# Replacements in a nanobody designed against a TipAS domain

The target was a TipAS antibiotic-recognition domain-containing protein from Bacillota.

Target sequence: MNDTAMEAQSFNEDMVHFLQEGLSVNTPQVLDRVKEHLSFLESKGHPSTPQDFLNQTEFFITDDYHRNMLEQQQVGYSYYLNKVASNYLSNQ

Starting nanobody, numbered sequentially like the target: QVQLAETGGGLVQPGGARTLSCAASESIRRIYAVGWYRQAPGKPRELVAEIIHSGRTKYGDSLKGRFTISRDNAANTVNLQMNNLAPEDTALYYCNAEKLEGFAGESYWGQGTQVTVSS

The predicted pose of the binder on its target:
Amino acid sequence: MNDTAMEAQSFNEDMVHFLQEGLSVNTPQVLDRVKEHLSFLESKGHPSTPQDFLNQTEFFITDDYHRNMLEQQQVGYSYYLNKVASNYLSNQ
Amino acid sequence: QVQLAETGGGLVQPGGARTLSCAASESIRRIYAVGWYRQAPGKPRELVAEIIHSGRTKYGDSLKGRFTISRDNAANTVNLQMNNLAPEDTALYYCNAEKLEGFAGESYWGQGTQVTVSS
Repeated sequence: MNDTAMEAQSFNEDMVHFLQEGLSVNTPQVLDRVKEHLSFLESKGHPSTPQDFLNQTEFFITDDYHRNMLEQQQVGYSYYLNKVASNYLSNQ
Repeated sequence: QVQLAETGGGLVQPGGARTLSCAASESIRRIYAVGWYRQAPGKPRELVAEIIHSGRTKYGDSLKGRFTISRDNAANTVNLQMNNLAPEDTALYYCNAEKLEGFAGESYWGQGTQVTVSS
């Protein structure tokens, strides 16, 4: 598994865990993990701005395949990600 | 795996117009972003236009509002309307798709279609 796939898996697991623990979208731990993720993507030449992340989470809500994949992991997860992204962008 | 096929290239007179079409092998509604890039001989490839799933668009700086990208969900194509073409628009035009699989993305490219603007 390459570094990008490992980060994608790790980020997904961390974010699901945060939701399951009841951490709000404003929690510093949640926002710091997003910052770490975006810094990784930047280092690999992938879309990495806060706006890019928000756009991706909007896609996850509107695309049935991705929405179902995320919701299978935890009810509300796709919407949690979108709110995290929106809040992260607002704090920049 | 997404396959992309560009059509609509060819020879055009200065000041003329042309529509390029990109057909995708899967539903464009499942693709995060589709865009047009171009590469002229001896120059780096550059963004012409991009449309993402929400309908938001962005354009390369040098186009001066002459180009418009749009989606046709019924035809499953992403189209580039080019107006007021000039010799500097001569290039090989590529369709690009960014497909997301969770938090990982894959980029797919077409073979390109040549647009040649000559007097």

All structures and outcomes below were predicted computationally, and none was tested experimentally.

1. The first mutant changed the binder's Y to S at position 32 and R to Y at position 56. Predicted binding was much weaker than for the starting nanobody, which remained the working design. In CDR1, Y32 had rested against target N55, Q56 and F59, while R56 in CDR2 had hydrogen-bonded to the same N55. The mutant had no reliable pose, and the two effects could not be separated.

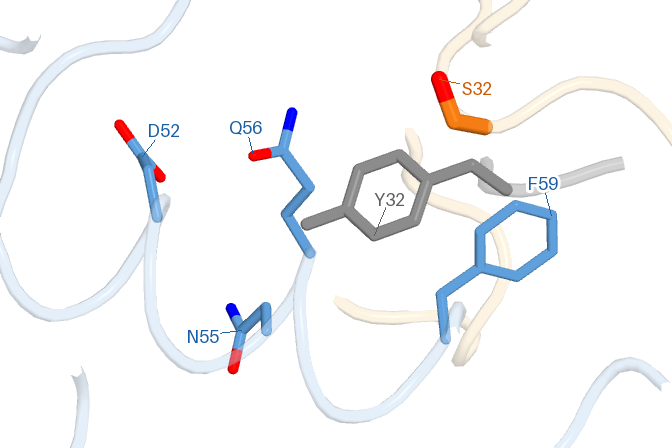
Y to S at binder position 32 beside target D52, N55, Q56 and F59, with the old side chain gray, the new one orange and target residues blue. Each close-up shows one of several predicted models, with close polar atoms joined by dashes; the discussion ignores those that don't recur across predictions.

2. Replacing I with L at position 52, in CDR2, left predicted binding about the same. Both isomers touched target N55, suggesting that this contact tolerated a shift in side-chain branching. The working design kept isoleucine.

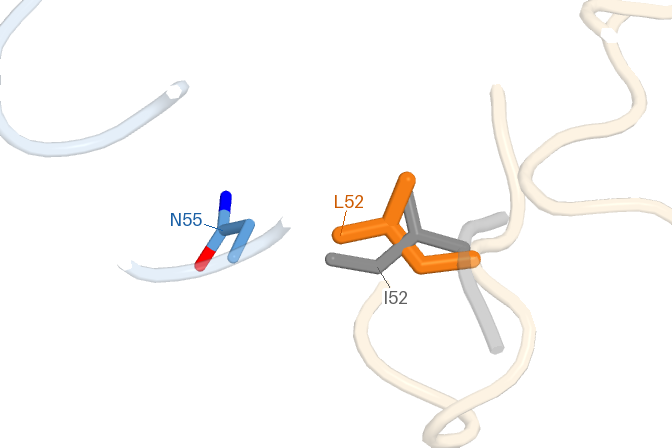
I to L at position 52, beside target N55.

3. R to E at position 29, together with G to H at position 102, was expected to hurt and was not kept. Binder R29 had only grazed target F59 and D63, whereas the backbone of G102 in CDR3 had hydrogen-bonded to target H66. Histidine may have crowded the loop, or glutamate repelled target D63, but no dependable pose was available to check either idea.

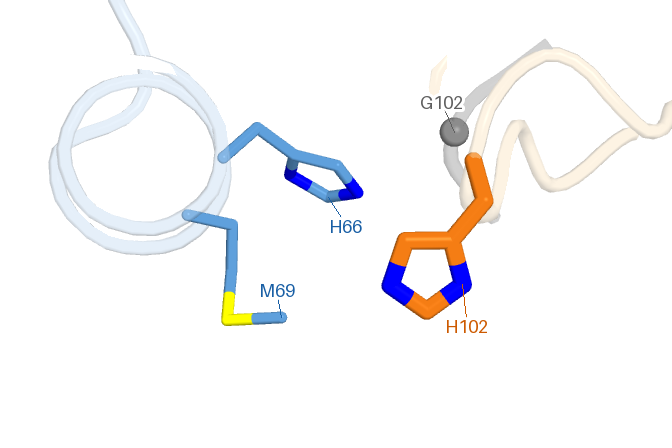
G to H at position 102, near target H66 and M69.

4. H to Y at position 53 with F to L at position 103 was strongly disfavored by the calculation. In CDR2, H53 had lain against target E58 and F59 and hydrogen-bonded to the latter's backbone. In CDR3, F103 had nestled among the target's helical residues A8, F11, N12, F60 and L81. The mutant's placement was uncertain, and neither replacement could be blamed alone.

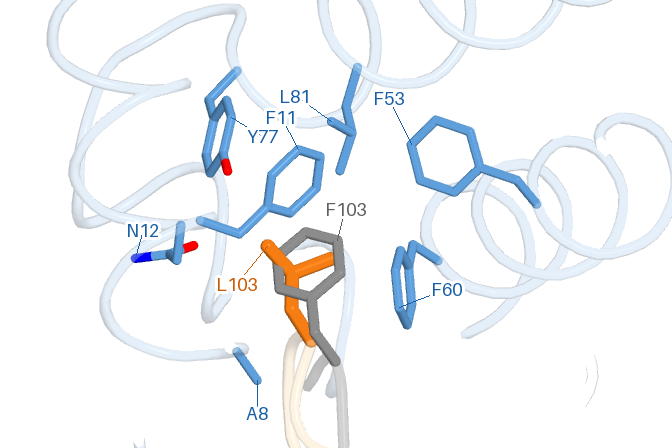
F to L at position 103, among target A8, F11, N12, F60 and L81.

5. On its own, F to I at position 103 was expected to reduce affinity. No clear pose emerged. Isoleucine is hydrophobic but smaller than phenylalanine, so it probably fitted less fully against the rings of target F11 and F60.

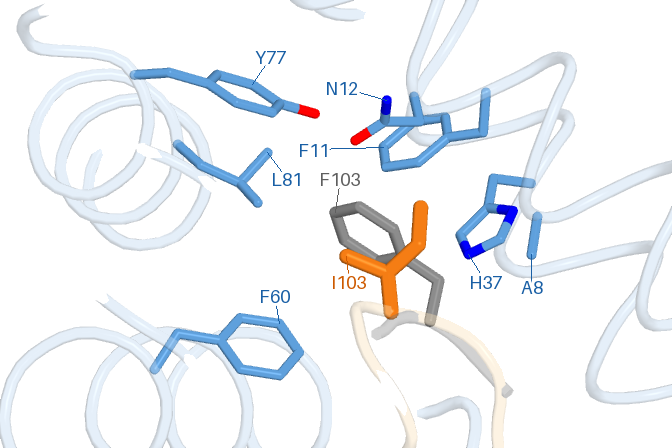
F to I at position 103, with target F11, F60 and L81.

6. With F to T at position 103, the nanobody was much less likely to bind, by the model, and could not be placed reliably. Short, polar threonine presumably left much of the largely nonpolar pocket around target F11, F60 and L81 empty.

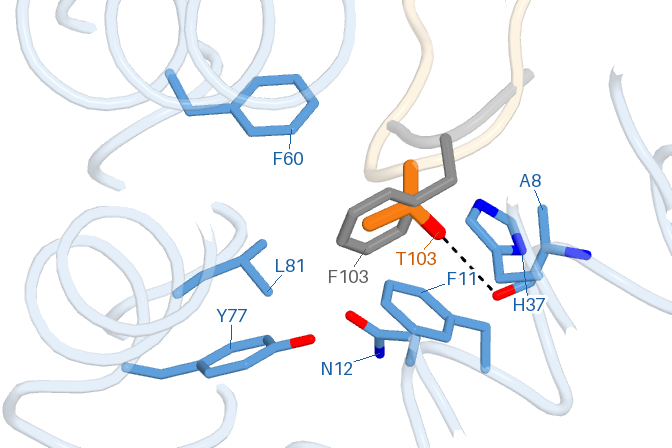
F to T at position 103, near target A8, F11, F60 and L81.

7. H to L at position 53 made little difference to predicted binding and was not adopted. Leucine still touched target F59 but lost the backbone hydrogen bond and the contact with target E58. Binder Y32 also lost its packing against target N55 and Q56, as did binder L100 against target F60. Binder E98 gained a hydrogen bond to target H46, while binder E50 approached the like-charged target D52. These gains and losses may have offset each other.

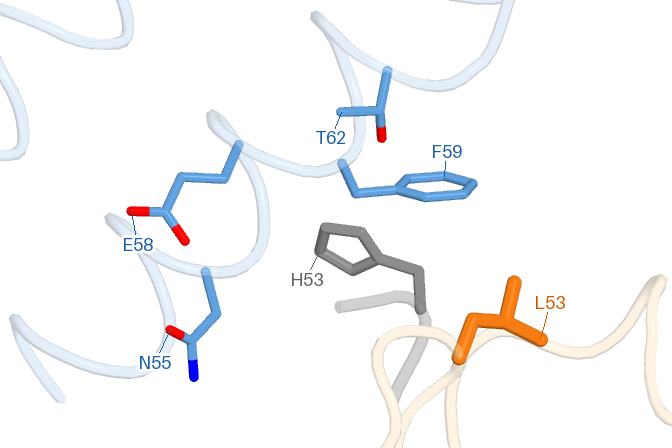
H to L at position 53, beside target N55, E58, F59 and T62.

8. Combining I to G at position 52 with L to N at position 100 made predicted binding far weaker. In CDR3, L100 had packed against target Q56, F59 and F60, its backbone hydrogen-bonded to target H66. Glycine removed the side chain that had met target N55, and asparagine put a polar amide in place of leucine. Either loss of nonpolar surface could have mattered, though the pose was unresolved.

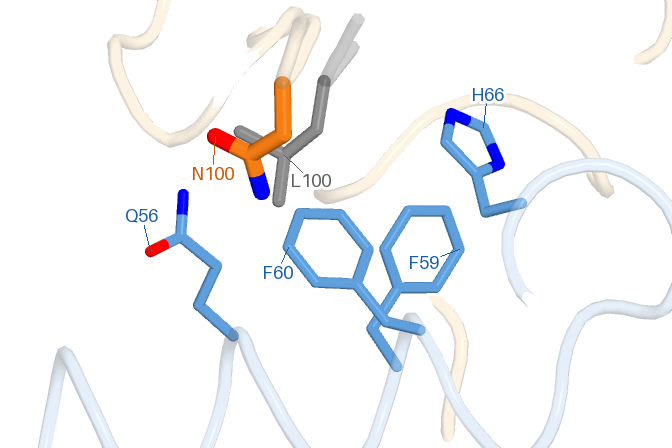
L to N at position 100, with target Q56, F59, F60 and H66.

9. The calculation strongly disfavored L to I at position 100 paired with F to I at position 103, and gave no trustworthy pose. The setback exceeded that of isoleucine at 103 alone, hinting that branching next to the backbone at 100 fitted poorly against target Q56, F59 and F60.

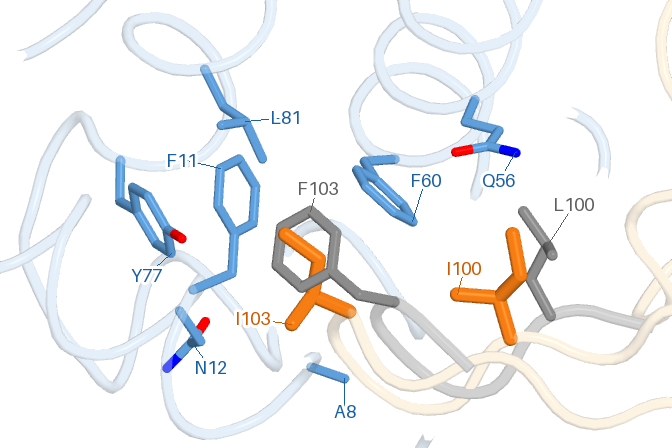
L to I at position 100 and F to I at position 103, near target F11, Q56, F60 and L81.

10. R to E at position 30 with Y to N at position 32 was expected to hurt considerably. Binder R30 had lightly brushed target F59, D63 and Y65. Plausible causes were a negative charge near that aspartate and loss of the tyrosine ring from target N55, Q56 and F59, but the new contacts could not be established.

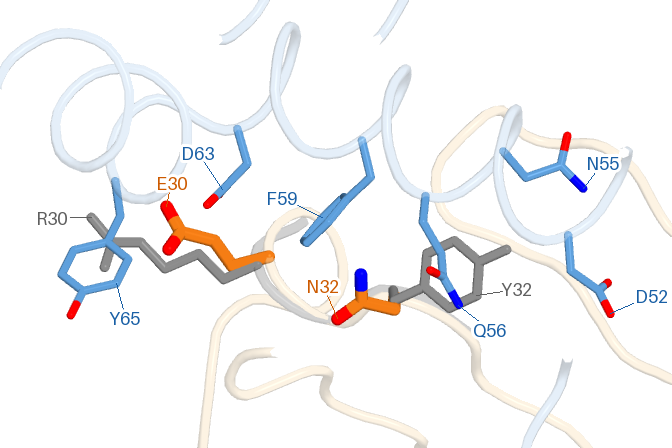
R to E at position 30 and Y to N at position 32, laid onto the earlier design's pose near target N55, Q56, F59, D63 and Y65.

11. Predicted binding was far weaker after F to S at position 103, and the model settled on no pose. Like threonine, serine was probably too small and polar for the pocket lined by target F11, F60 and L81.

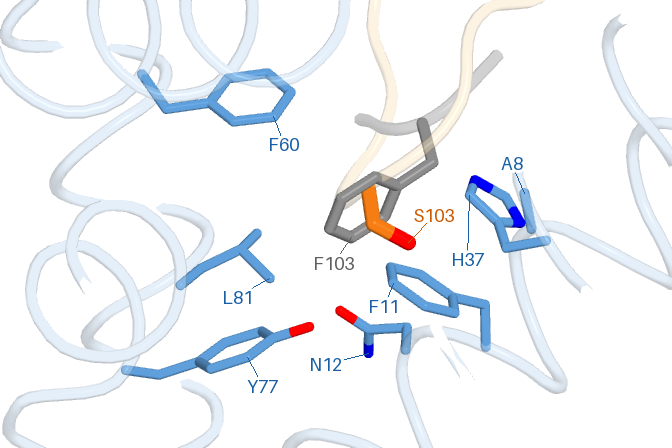
F to S at position 103, among target F11, N12, F60 and L81.

12. A mutant carrying L to R at position 100 and F to L at position 103 was much less likely to bind, by the model. Its pose was uncertain. A charge beside target F59 and F60 could have been costly, as could losing the aromatic ring at binder position 103.

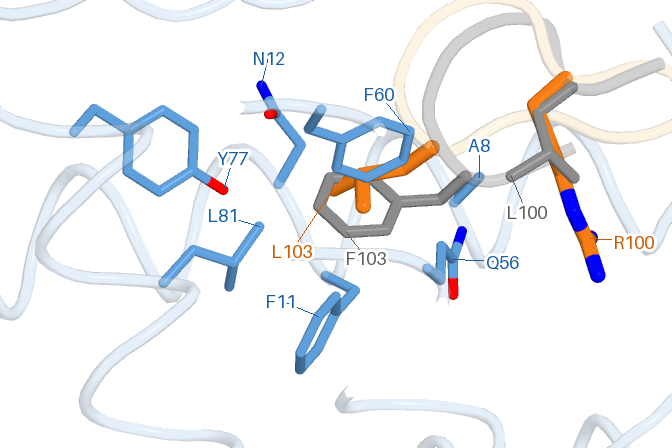
L to R at position 100 and F to L at position 103, with target F11, Q56, F60 and L81.

13. Y to E at position 32 was expected to reduce affinity sharply, so the working design was still the starting sequence. Although no reliable pose was obtained, this single replacement suggested that target N55, Q56 and F59 suited a broad ring better than a flexible, charged side chain.

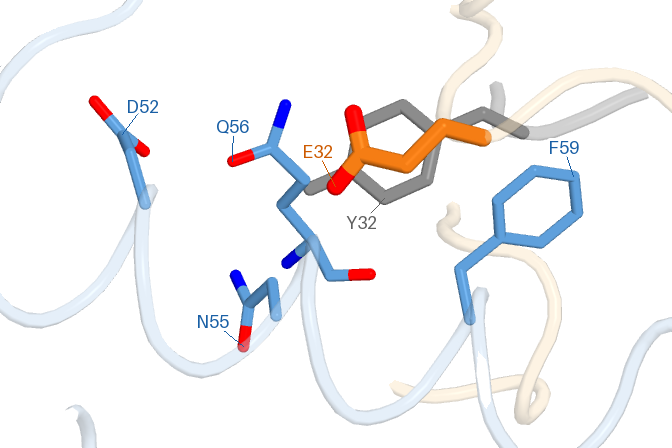
Y to E at position 32, beside target D52, N55, Q56 and F59.

14. V to M at position 34 with H to F at position 53 was expected to enhance affinity greatly, and both entered the working design. Binder F53 kept the contacts with target E58 and F59 without histidine's hydrogen bond, while position 34 in CDR1 had no stable target contact before or after. The larger nonpolar ring may have packed better, or methionine may have supported the loops from within, but neither was tested alone.

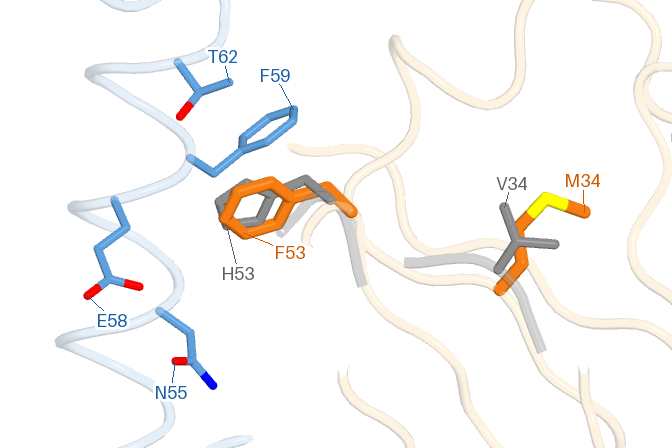
V to M at position 34 and H to F at position 53, with target N55, E58, F59 and T62.

15. Against this new working design, I to F at position 52 was heavily disfavored by the calculation and was dropped. The mutant could not be placed with confidence. Since leucine had been tolerated, the space beside target N55 may have been too tight for a ring.

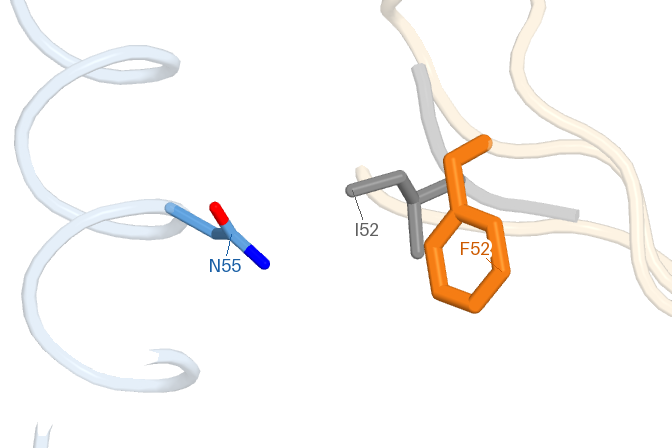
I to F at position 52, next to target N55.

16. G to K at position 105, in CDR3, was expected to help and was carried forward. Glycine had made no lasting target contact, and lysine only skimmed target Q56, so the contacts did not readily explain the gain.

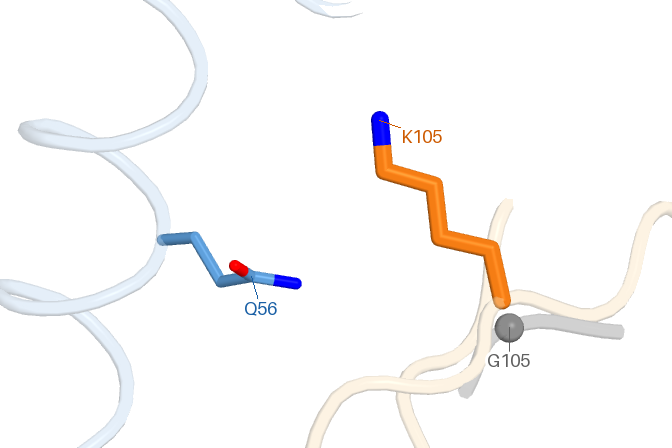
G to K at position 105, near target Q56.

17. E to N at position 101 with F to L at position 103 gave much weaker predicted binding, and neither was kept. Binder N101 lost glutamate's hydrogen bond to target Y65. Binder L103 reached target F11, N12 and F60 but no longer A8 or L81, and the backbone bond from binder G102 to target H66 disappeared. New packing of binder R30 on target Y65 and binder L100 on target F60 apparently did not compensate.

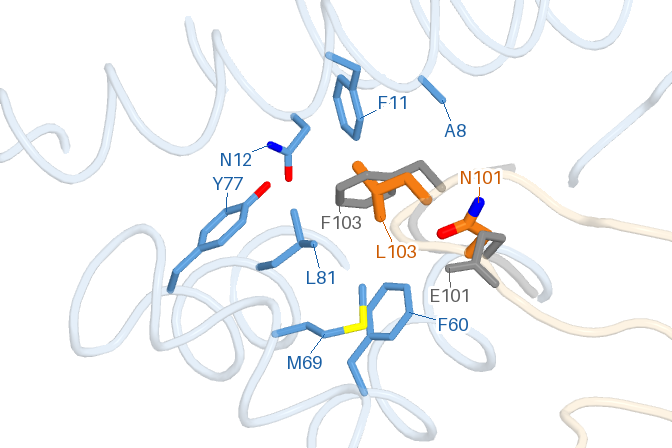
E to N at position 101 and F to L at position 103, with target A8, F11, N12, F60 and L81.

18. F to Y at position 53 was expected to reduce affinity, so phenylalanine stayed. Tyrosine still met target E58 and F59 but lost the working design's contact with target T62. It hydrogen-bonded to the backbone of target N55, while binder R56 lost its bond to that residue, suggesting an unprofitable exchange.

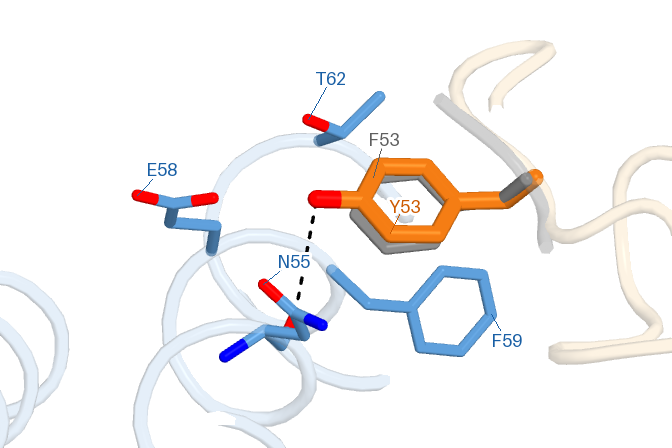
F to Y at position 53, beside target N55, E58, F59 and T62.

The best design was mutant 16, carrying V to M at position 34, H to F at position 53 and G to K at position 105. Its predicted binding was far stronger than the starting nanobody's, and its interface was modelled with confidence.

Final sequence: QVQLAETGGGLVQPGGARTLSCAASESIRRIYAMGWYRQAPGKPRELVAEIIFSGRTKYGDSLKGRFTISRDNAANTVNLQMNNLAPEDTALYYCNAEKLEGFAKESYWGQGTQVTVSS

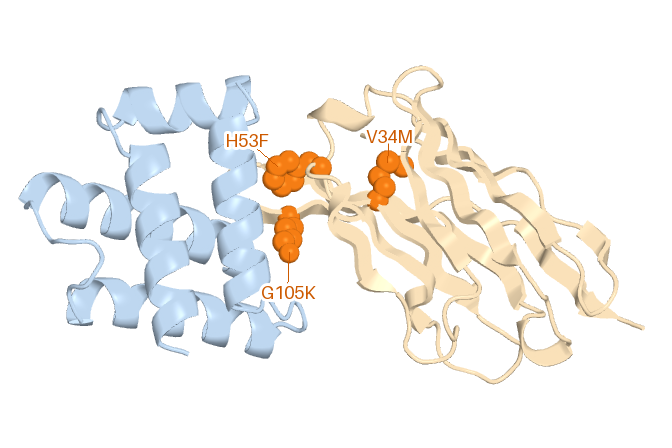
The final complex, with the target pale blue, the binder pale orange and side chains that differ from the start as orange spheres.

Overall, the predictions favored aromatic binder residues against the target's helices: F103 among target A8, F11, N12, F60 and L81, Y32 over target N55, Q56 and F59, and F53 against target E58, F59 and T62. The gain with binder F53 came jointly with M34, and K105 added another despite little contact. Medium aliphatic side chains suited positions 52 (isoleucine or leucine) and 100 (leucine). Polar contacts completed the modelled interface: a salt bridge from binder R30 to target D63, and hydrogen bonds from binder R56 to target N55, binder E101 to target Y65, and the binder backbone at 100 and 102 to target H66.

The predictions disfavored smaller and especially polar residues at binder position 103, glutamate at 32, phenylalanine at 52 and tyrosine in place of phenylalanine at 53. Replacements at 29, 30, 56 and 100 to 102 were tried only alongside another change, so the case for preserving each was less certain.